# Mutating a minibinder against a thioredoxin-like protein

The target is a thioredoxin-like fold domain-containing protein from Belliella.

Target sequence, possibly one domain of the protein: MFLVVLLVSTFACTSQNTHKEEFGKLVDLLADQMSDEIEAVVIIPLENACSSCSQMTIVKLPRMEEIEKSSIHLIFTARSGKLIEETLTDAGLEDFQIQKDPKYEAWKMGMVDNNPSYYLLKGGKLIEKGGITFENVDEQLLKISKHLEKS

Starting binder sequence: NEKRRFREELLEFMEEFFEIMKLMERMERLKGGKDFKFDEREFNKLMLRMFRRGKDSENYEELEKIFEKMMKYKDEIYQKYKRQQ

Computed backbone of the complex, before any changes:
């Protein structure tokens, strides 16, 4: 009971302050790859405790239909560029915008942990940041897809 | 024929996967698992490859459910195995 209440309260307060801080991190990470067209960013760690969370995200991303691929930006983060290249070889993500983060910068900046992270953007602002777990991959990808279809 | 070959290769992959998971469970019980190594990086690579090859399958949704079960089972066994370390 108390843990659930505390978590909800913490998310509400952190969400207000974190949105500006997290958006700043996102701008720093994307740097010159930031674009007005980008309305979602998904960060996929490859050396994380929940490898199945990352793998199922990778497998299900190509099923996003009826979206403008220029509106979604994928970041693969790891300690090794070779691991990123090996993963992308069979990932089926050739049509997506992909940024490689072979120095694990996204993790170092606290933008991702053991799960992939997503960012929803609108009007140059961060609307929502969240995590993708093995249990909610379908739900989160649907949420991202619906966000990208809105105009 | 391509569909039959893919199904055969998928079955071989699944059989190998479950045999490895059974070995990991056995090594946990015997406390002799120090020499057994599960290459999660190689497993993840092979899994993506099988998914890519099965993309155009008539039973793609069933394939997805199979791999979700495999990944869930892997996580359960792997966590037990790592706790012995």
């Amino acid at each position: 009971m108390f843990l659930v209440v505390l978590l909800v309260s913490t998310f509400a307060c952190t969400s207000q302050n974190t949105h500006k801080e997290e958006f700043g991190k996102l701008v720093d990470l994307l740097a010159d790859q930031m674009s007005d067209e980008i309305e979602a960013v998904v960060i996929i760690p490859l050396e994380n405790a929940c490898s199945s969370c990352s793998q199922m995200t990778i497998v299900k991303l190509p099923r996003m239909e009826e979206i403008e691929k220029s509106s979604i930006h994928l970041i693969f983060t790891a300690r090794s560029g070779k691991l990123i290249e090996e993963t992308l070889t069979d990932a089926g993500l050739e049509d997506f915008q992909i940024q490689k983060d072979p120095k694990y910068e996204a993790w170092k900046m606290g933008m991702v942990d053991n799960n992939p992270s997503y960012y929803l953007l609108k009007g140059g602002k961060l609307i929502e940041k969240g995590g993708i777990t093995f249990e909610n991959v379908d739900e989160q990808l649907l949420k991202i897809s619906k966000h990208l279809e809105k105009s | 024929n391509e569909k039959r070959r893919f199904r055969e290769e998928l079955l071989e992959f699944m059989e190998e996967f479950f045999e490895i998971m059974k070995l990991m469970e056995r090594m946990e019980r015997l406390k002799g698992g120090k020499d057994f190594k599960f290459d999660e990086r190689e497993f993840n690579k092979l899994m993506l490859r099988m998914f890519r090859r099965g993309k155009d399958s008539e039973n793609y949704e069933e394939l997805e459910k199979i791999f979700e079960k495999m990944m869930k089972y892997k996580d359960e066994i792997y966590q037990k195995y790592k706790r012995q370390q």

All structures here are computer models, and the effects on binding are predicted from them rather than measured.

## Asn44Glu and Phe51Leu

In the binder's second helix, Asn44 rests against target Gln55 and Phe51 against target Val59. What happens when they become glutamate and leucine?

Against the starting design, which is the first baseline, the pair is predicted to be damaging. No reliable bound arrangement emerges. The added charge or the lost ring could be responsible, and the two cannot be separated.

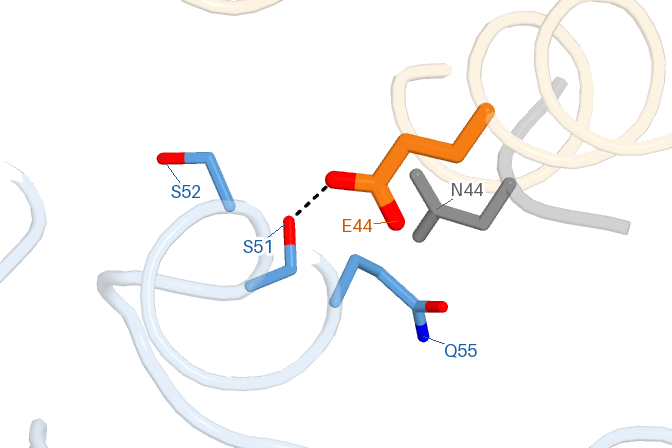
Asn44Glu near target Ser51, Ser52 and Gln55, with the old side chain gray, the new one orange and target residues blue. Here and below, any dashes link polar atoms that lie close in one sampled model; only those that persist from model to model count as bonds in the text.

## Met71Glu

Met71, in the binder's third helix, lies against target Ser52, Gln55 and Phe134. How does glutamate fare there?

The mutation is predicted to be severely damaging, and the design has no dependable placement on the target. A carboxylate is costly to strip of water, so it probably suits this partly aromatic site much less than methionine does.

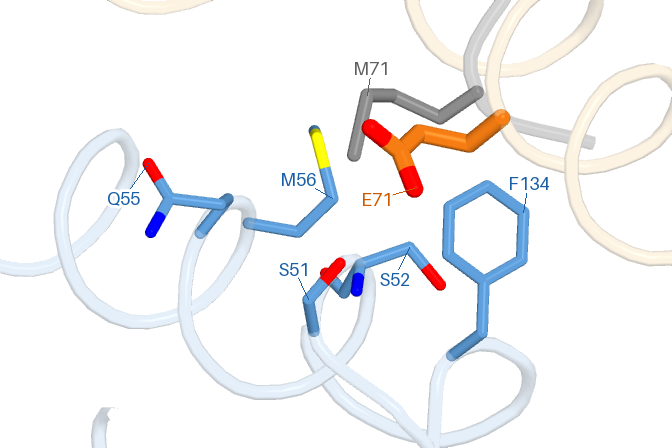
Met71Glu overlaid on the earlier design's pose, with target Ser51, Ser52, Gln55, Met56 and Phe134.

## Met47Leu and Glu64Leu

Binder Met47, in the second helix, touches target Gln55 and Val59. Binder Glu64, in the third, forms salt bridges with target Lys60 and Arg63. What does leucine at both positions do?

This combination is predicted to be damaging, leaving the binding geometry uncertain. It exchanges a flexible side chain for a branched one and removes a charge, and either could matter.

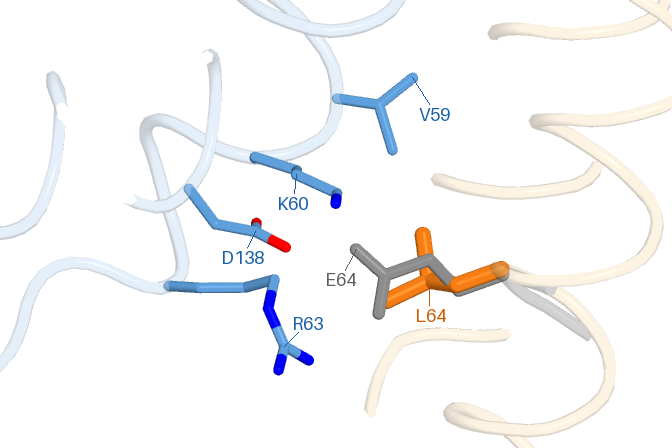
Glu64Leu with target Val59, Lys60, Arg63 and Asp138.

## Asp75Arg

Asp75, in the binder's third helix, hydrogen-bonds to target Ser52. What follows from reversing its charge with arginine?

A damaging effect is predicted, with no trustworthy complex to inspect. Aspartate is short and accepts hydrogen bonds, whereas arginine is long and donates them, so it may be unable to meet the serine in the same way.

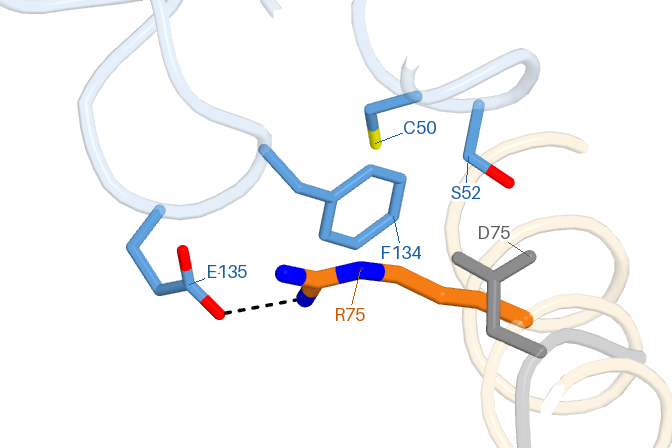
Asp75Arg with target Cys50, Ser52, Phe134 and Glu135.

## Phe51Pro

Binder Phe51 meets target Val59 from the second helix. How does the design respond to proline here?

Proline is predicted to be highly damaging, and the model cannot place the binder with confidence. Lacking a backbone amide hydrogen, proline may distort the helix that presents several contacts. The result need not mean that the aromatic ring is essential.

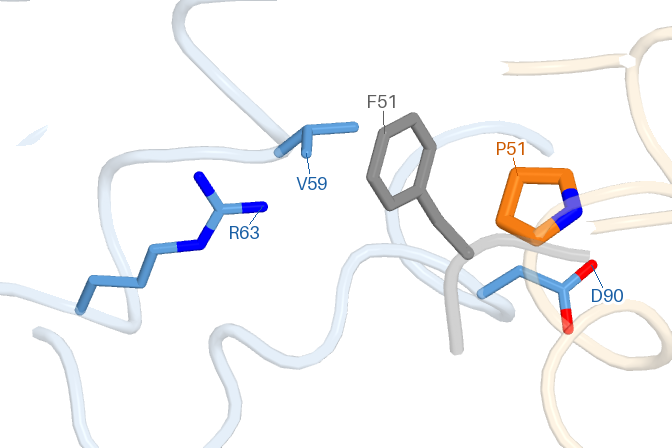
Phe51Pro superimposed on the earlier design's pose, with target Val59, Arg63 and Asp90.

## Glu40Leu

Glu40, in the binder's second helix, makes a hydrogen bond to target Ser51. What is the effect of leucine?

The prediction is that it is strongly damaging, and no convincing pose is found. Leucine cannot hydrogen-bond through its side chain, which suggests that this site favors a polar residue, although one lost bond may not explain so large an effect.

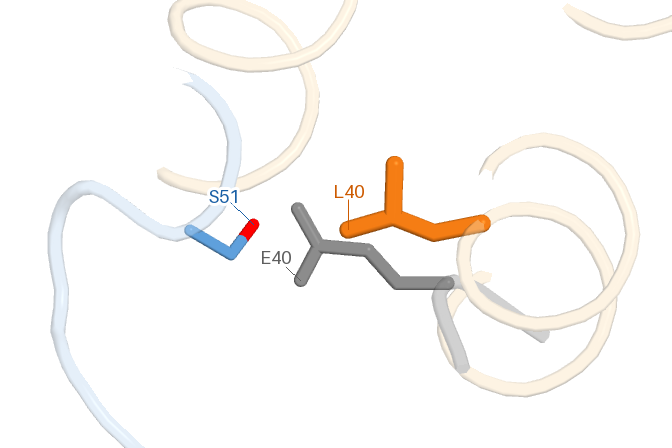
Glu40Leu beside target Ser51.

## Asn44His and Glu64Asp

Binder Asn44 touches target Gln55, while binder Glu64 pairs with target Lys60 and Arg63. How do histidine at the first position and aspartate at the second perform?

Together they are predicted to be very damaging, with the binder's position unresolved. Histidine may crowd the glutamine, or the shorter acid may sit poorly against the basic pair. Neither is tested alone.

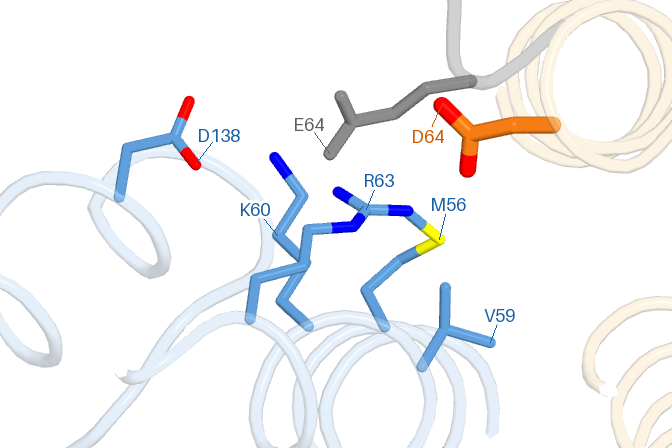
Glu64Asp laid over the earlier design's pose, with target Met56, Val59, Lys60, Arg63 and Asp138.

## Arg41Gln

From the binder's second helix, Arg41 leans on target Leu83 and forms a salt bridge with target Glu86. What happens with neutral glutamine?

The mutation is predicted to be advantageous, and this design becomes the baseline. Gln41 keeps the Leu83 contact and gives up the salt bridge. That ion pair is evidently dispensable in the model, though the contacts do not explain the gain.

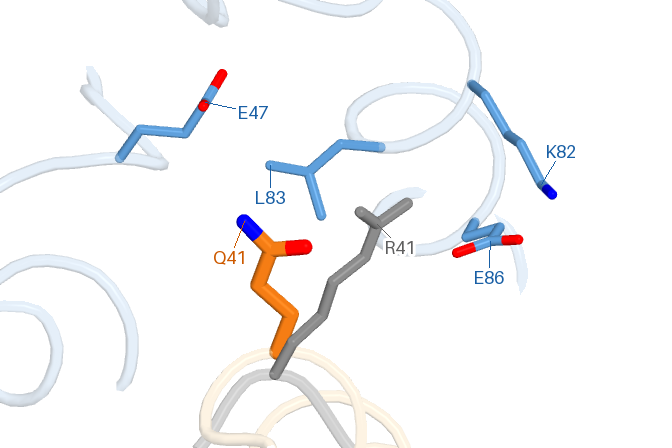
Arg41Gln with target Glu47, Lys82, Leu83 and Glu86.

## Phe51Ala, Tyr60Asp and Met71Phe

In this baseline, binder Phe51 touches target Val59. In the binder's third helix, Tyr60 has no persistent partner, and Met71 contacts target Ser52 and Gln55. What comes of substituting alanine, aspartate and phenylalanine, respectively?

The three are jointly predicted to be advantageous, and all enter the baseline. Ala51 still touches Val59 and adds a backbone hydrogen bond to target Arg63, with which binder Asp60 now forms a salt bridge. Phe71 retains methionine's contacts, reaches target Met56 and Phe134, and gains a backbone hydrogen bond involving Ser52.

Elsewhere, binder Lys55 settles against target Pro62 and Arg63, and binder Arg52 shifts its packing from target Asp90 to Gly92. Binder Glu40 loses its bond to target Ser51, and binder Leu48 leaves target Gln55. Closer approach at position 51, charge pairing at 60 and broader packing at 71 may all contribute, but none can be credited individually.

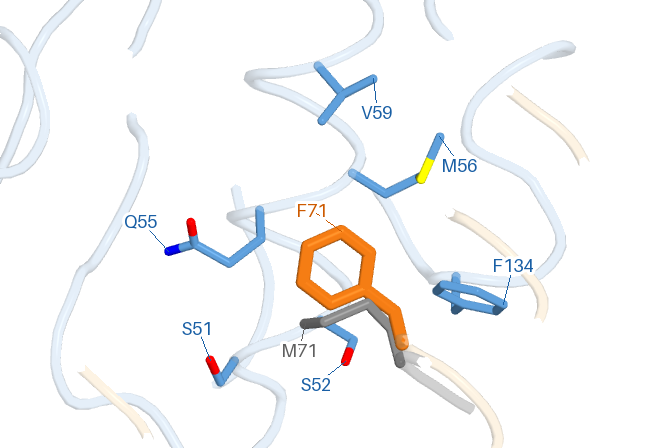
Met71Phe with target Ser51, Ser52, Gln55, Met56, Val59 and Phe134.

## Lys55Arg

Lys55, in the loop between the binder's second and third helices, lies along target Pro62 and Arg63. What does arginine, with the same charge, do?

It is predicted to be severely damaging. Arg55 keeps the Pro62 contact and hydrogen-bonds to the backbone of target Val59 and Ala91, while binder Asp75 gains a bond to the backbone of target Ser52. However, Arg55 no longer packs against Arg63, nor does binder Asp60, and binder Ala51 loses its hydrogen bond there. Binder Leu48 also parts from target Asp90. The bulkier tip seems to disturb the fit around Arg63, outweighing the new bonds.

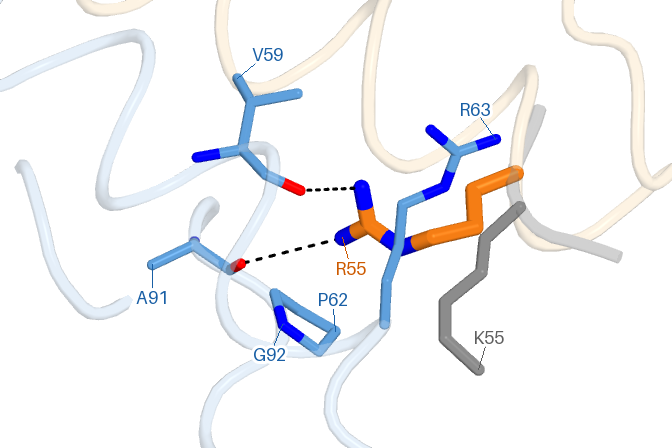
Lys55Arg with target Val59, Pro62, Arg63, Ala91 and Gly92.

## Arg52Leu

Arg52, in the binder's second helix, hydrogen-bonds to the backbone of target Thr89, touches Gly92 and forms a salt bridge with Glu94. How does leucine compare?

Here the predicted effect is heavily damaging. Leu52 lies against target Val59 and Ala91 instead. Binder Gln41 loses target Leu83, and binder Leu48 and Arg49 stop packing against target Asp90. New polar links, from binder Asn44, Lys45 and Lys74 to target Gln55, Glu86 and Ser51 respectively, do not compensate. Arginine's reach and charge probably hold this helix in position.

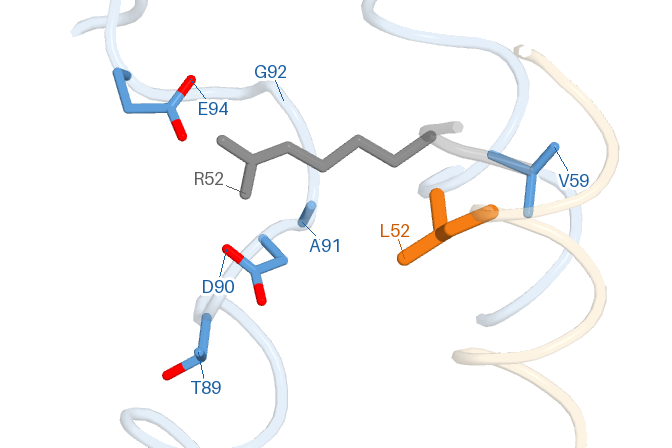
Arg52Leu with target Val59, Thr89, Asp90, Ala91, Gly92 and Glu94.

## Asn44His, Lys55Arg and Phe71Arg

Binder Asn44 now hydrogen-bonds to target Ser51 and touches Gln55. Binder Lys55 contacts target Pro62 and Arg63, and binder Phe71 covers target Ser52, Gln55, Met56 and Phe134. What results from histidine at 44 and arginine at both 55 and 71?

The trio is predicted to be highly damaging and yields no credible bound structure. Lys55Arg alone already carries a large penalty, so little can be concluded about the other two, although a charge at 71 plausibly suits the nonpolar neighbors poorly.

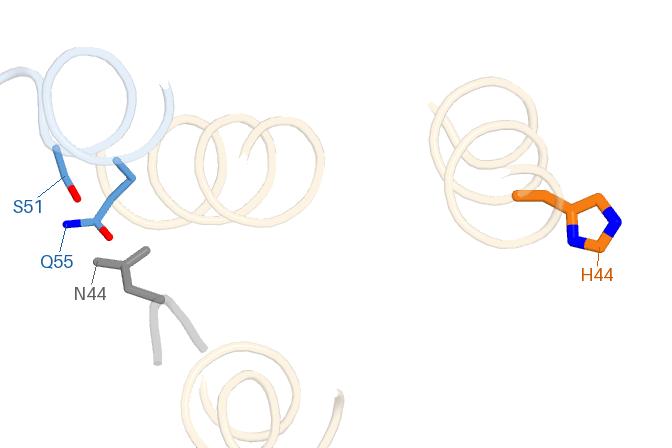
Asn44His overlaid on the earlier design's pose, with target Ser51 and Gln55.

## Lys72Arg

Lys72, in the binder's third helix, rests on target Phe134. What difference does arginine make?

It is predicted to be tolerated, leaving the design about level with the baseline, and is not carried forward. Arg72 keeps the Phe134 contact and adds a salt bridge to target Glu135. Competition from water may limit what that ion pair is worth.

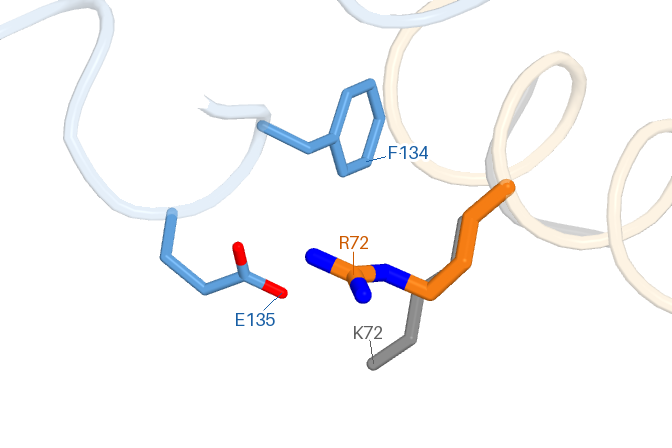
Lys72Arg with target Phe134 and Glu135.

## Leu46Val and Glu64Leu

Leu46, in the binder's second helix, has no lasting contact with the target. Binder Glu64 bridges target Lys60 and Arg63 and also packs against the latter. How do valine at 46 and leucine at 64 fare?

The pair is predicted to be advantageous, and both join the baseline. Val46 has no steady partner either, while Leu64 keeps the Arg63 packing without the salt bridges. Binder Glu40 regains its bond to target Ser51, and binder Met47 touches target Gln55. Binder Glu68 loses target Met56, and binder Lys72 loses Phe134.

With binder Asp60 now pairing with Arg63, an acid at 64 may be unnecessary. That could explain the contrast with the earlier Glu64Leu design, but the accompanying mutation also differs, so leucine's own contribution remains unknown.

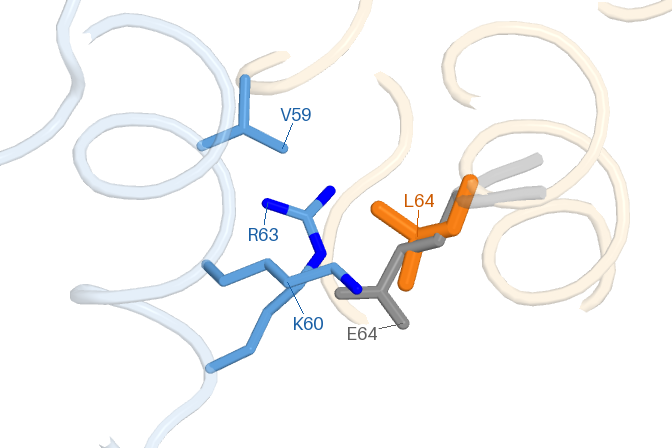
Glu64Leu with target Val59, Lys60 and Arg63.

## Lys55Trp

The binder's loop residue Lys55 still runs along target Pro62 and Arg63. What happens with tryptophan?

This mutation is predicted to be strongly damaging, and no well-defined pose remains. Since arginine also fares badly, positive charge alone is insufficient. The site seems to favor lysine's slim, flexible shape.

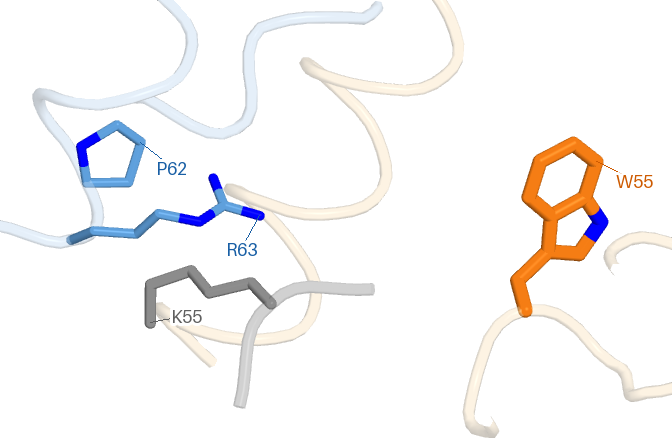
Lys55Trp superimposed on the earlier design's pose, with target Pro62 and Arg63.

## Arg29Lys

Arg29, in the binder's first helix, makes no consistent contact with the target. What does lysine do there?

The exchange is predicted to be advantageous and is kept. Lys29 also stays off the target, so the contacts offer no explanation.

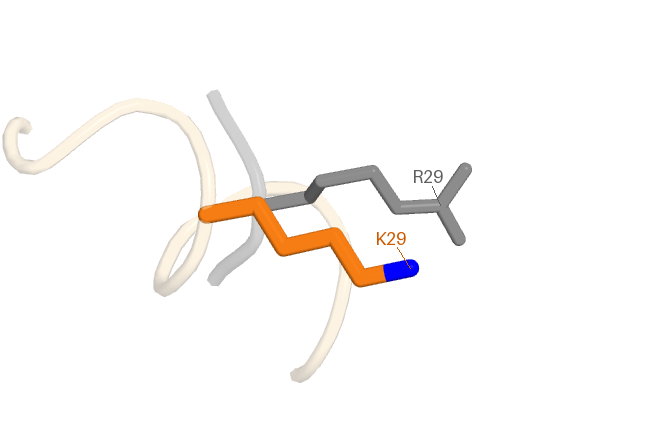
Arg29Lys, with no target residue near enough to draw.

## What the predictions favor

The best design carries Arg29Lys, Arg41Gln, Leu46Val, Phe51Ala, Tyr60Asp, Glu64Leu and Met71Phe. It is predicted to be far better than the starting design, with a confidently modelled interface.

Final binder sequence: NEKRRFREELLEFMEEFFEIMKLMERMEKLKGGKDFKFDEQEFNKVMLRMARRGKDSENDEELLKIFEKMFKYKDEIYQKYKRQQ

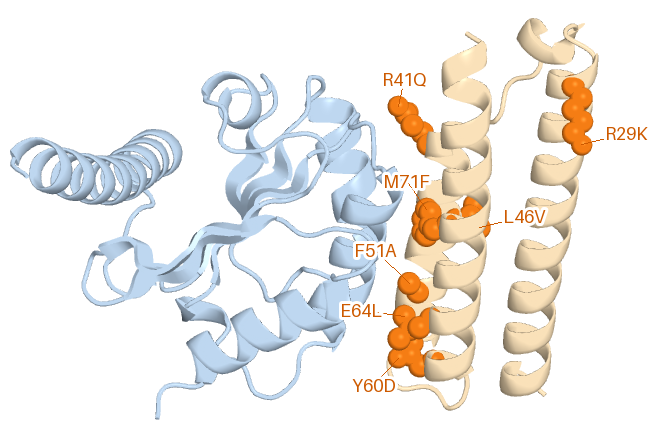
The final complex, with the target pale blue, the binder pale orange and side chains that differ from the start as orange spheres.

The predictions favor a large nonpolar side chain at binder position 71, against target Ser52, Gln55, Met56 and Phe134. Nearby, they favor hydrogen-bonding residues: binder Glu40 and Asn44 at target Ser51, and binder Asp75 at target Ser52. Binder Lys72, which touches Phe134 again in the final model, can also be arginine.

Around target Val59, Pro62 and Arg63, the favored binder has slim Lys55 together with small Ala51, acidic Asp60 and nonpolar Leu64, the last three supported only in combinations. Binder Arg52 supplies a long, basic side chain for target Thr89, Gly92 and Glu94, while neutral Gln41 suffices at target Leu83. Binder Met47, Leu48, Arg49 and Glu68 also contact the target, but none is mutated alone.

The mutations to avoid, according to the predictions, are glutamate at binder position 71, leucine at 40 or 52, arginine at 75, proline at 51, and arginine or tryptophan at 55.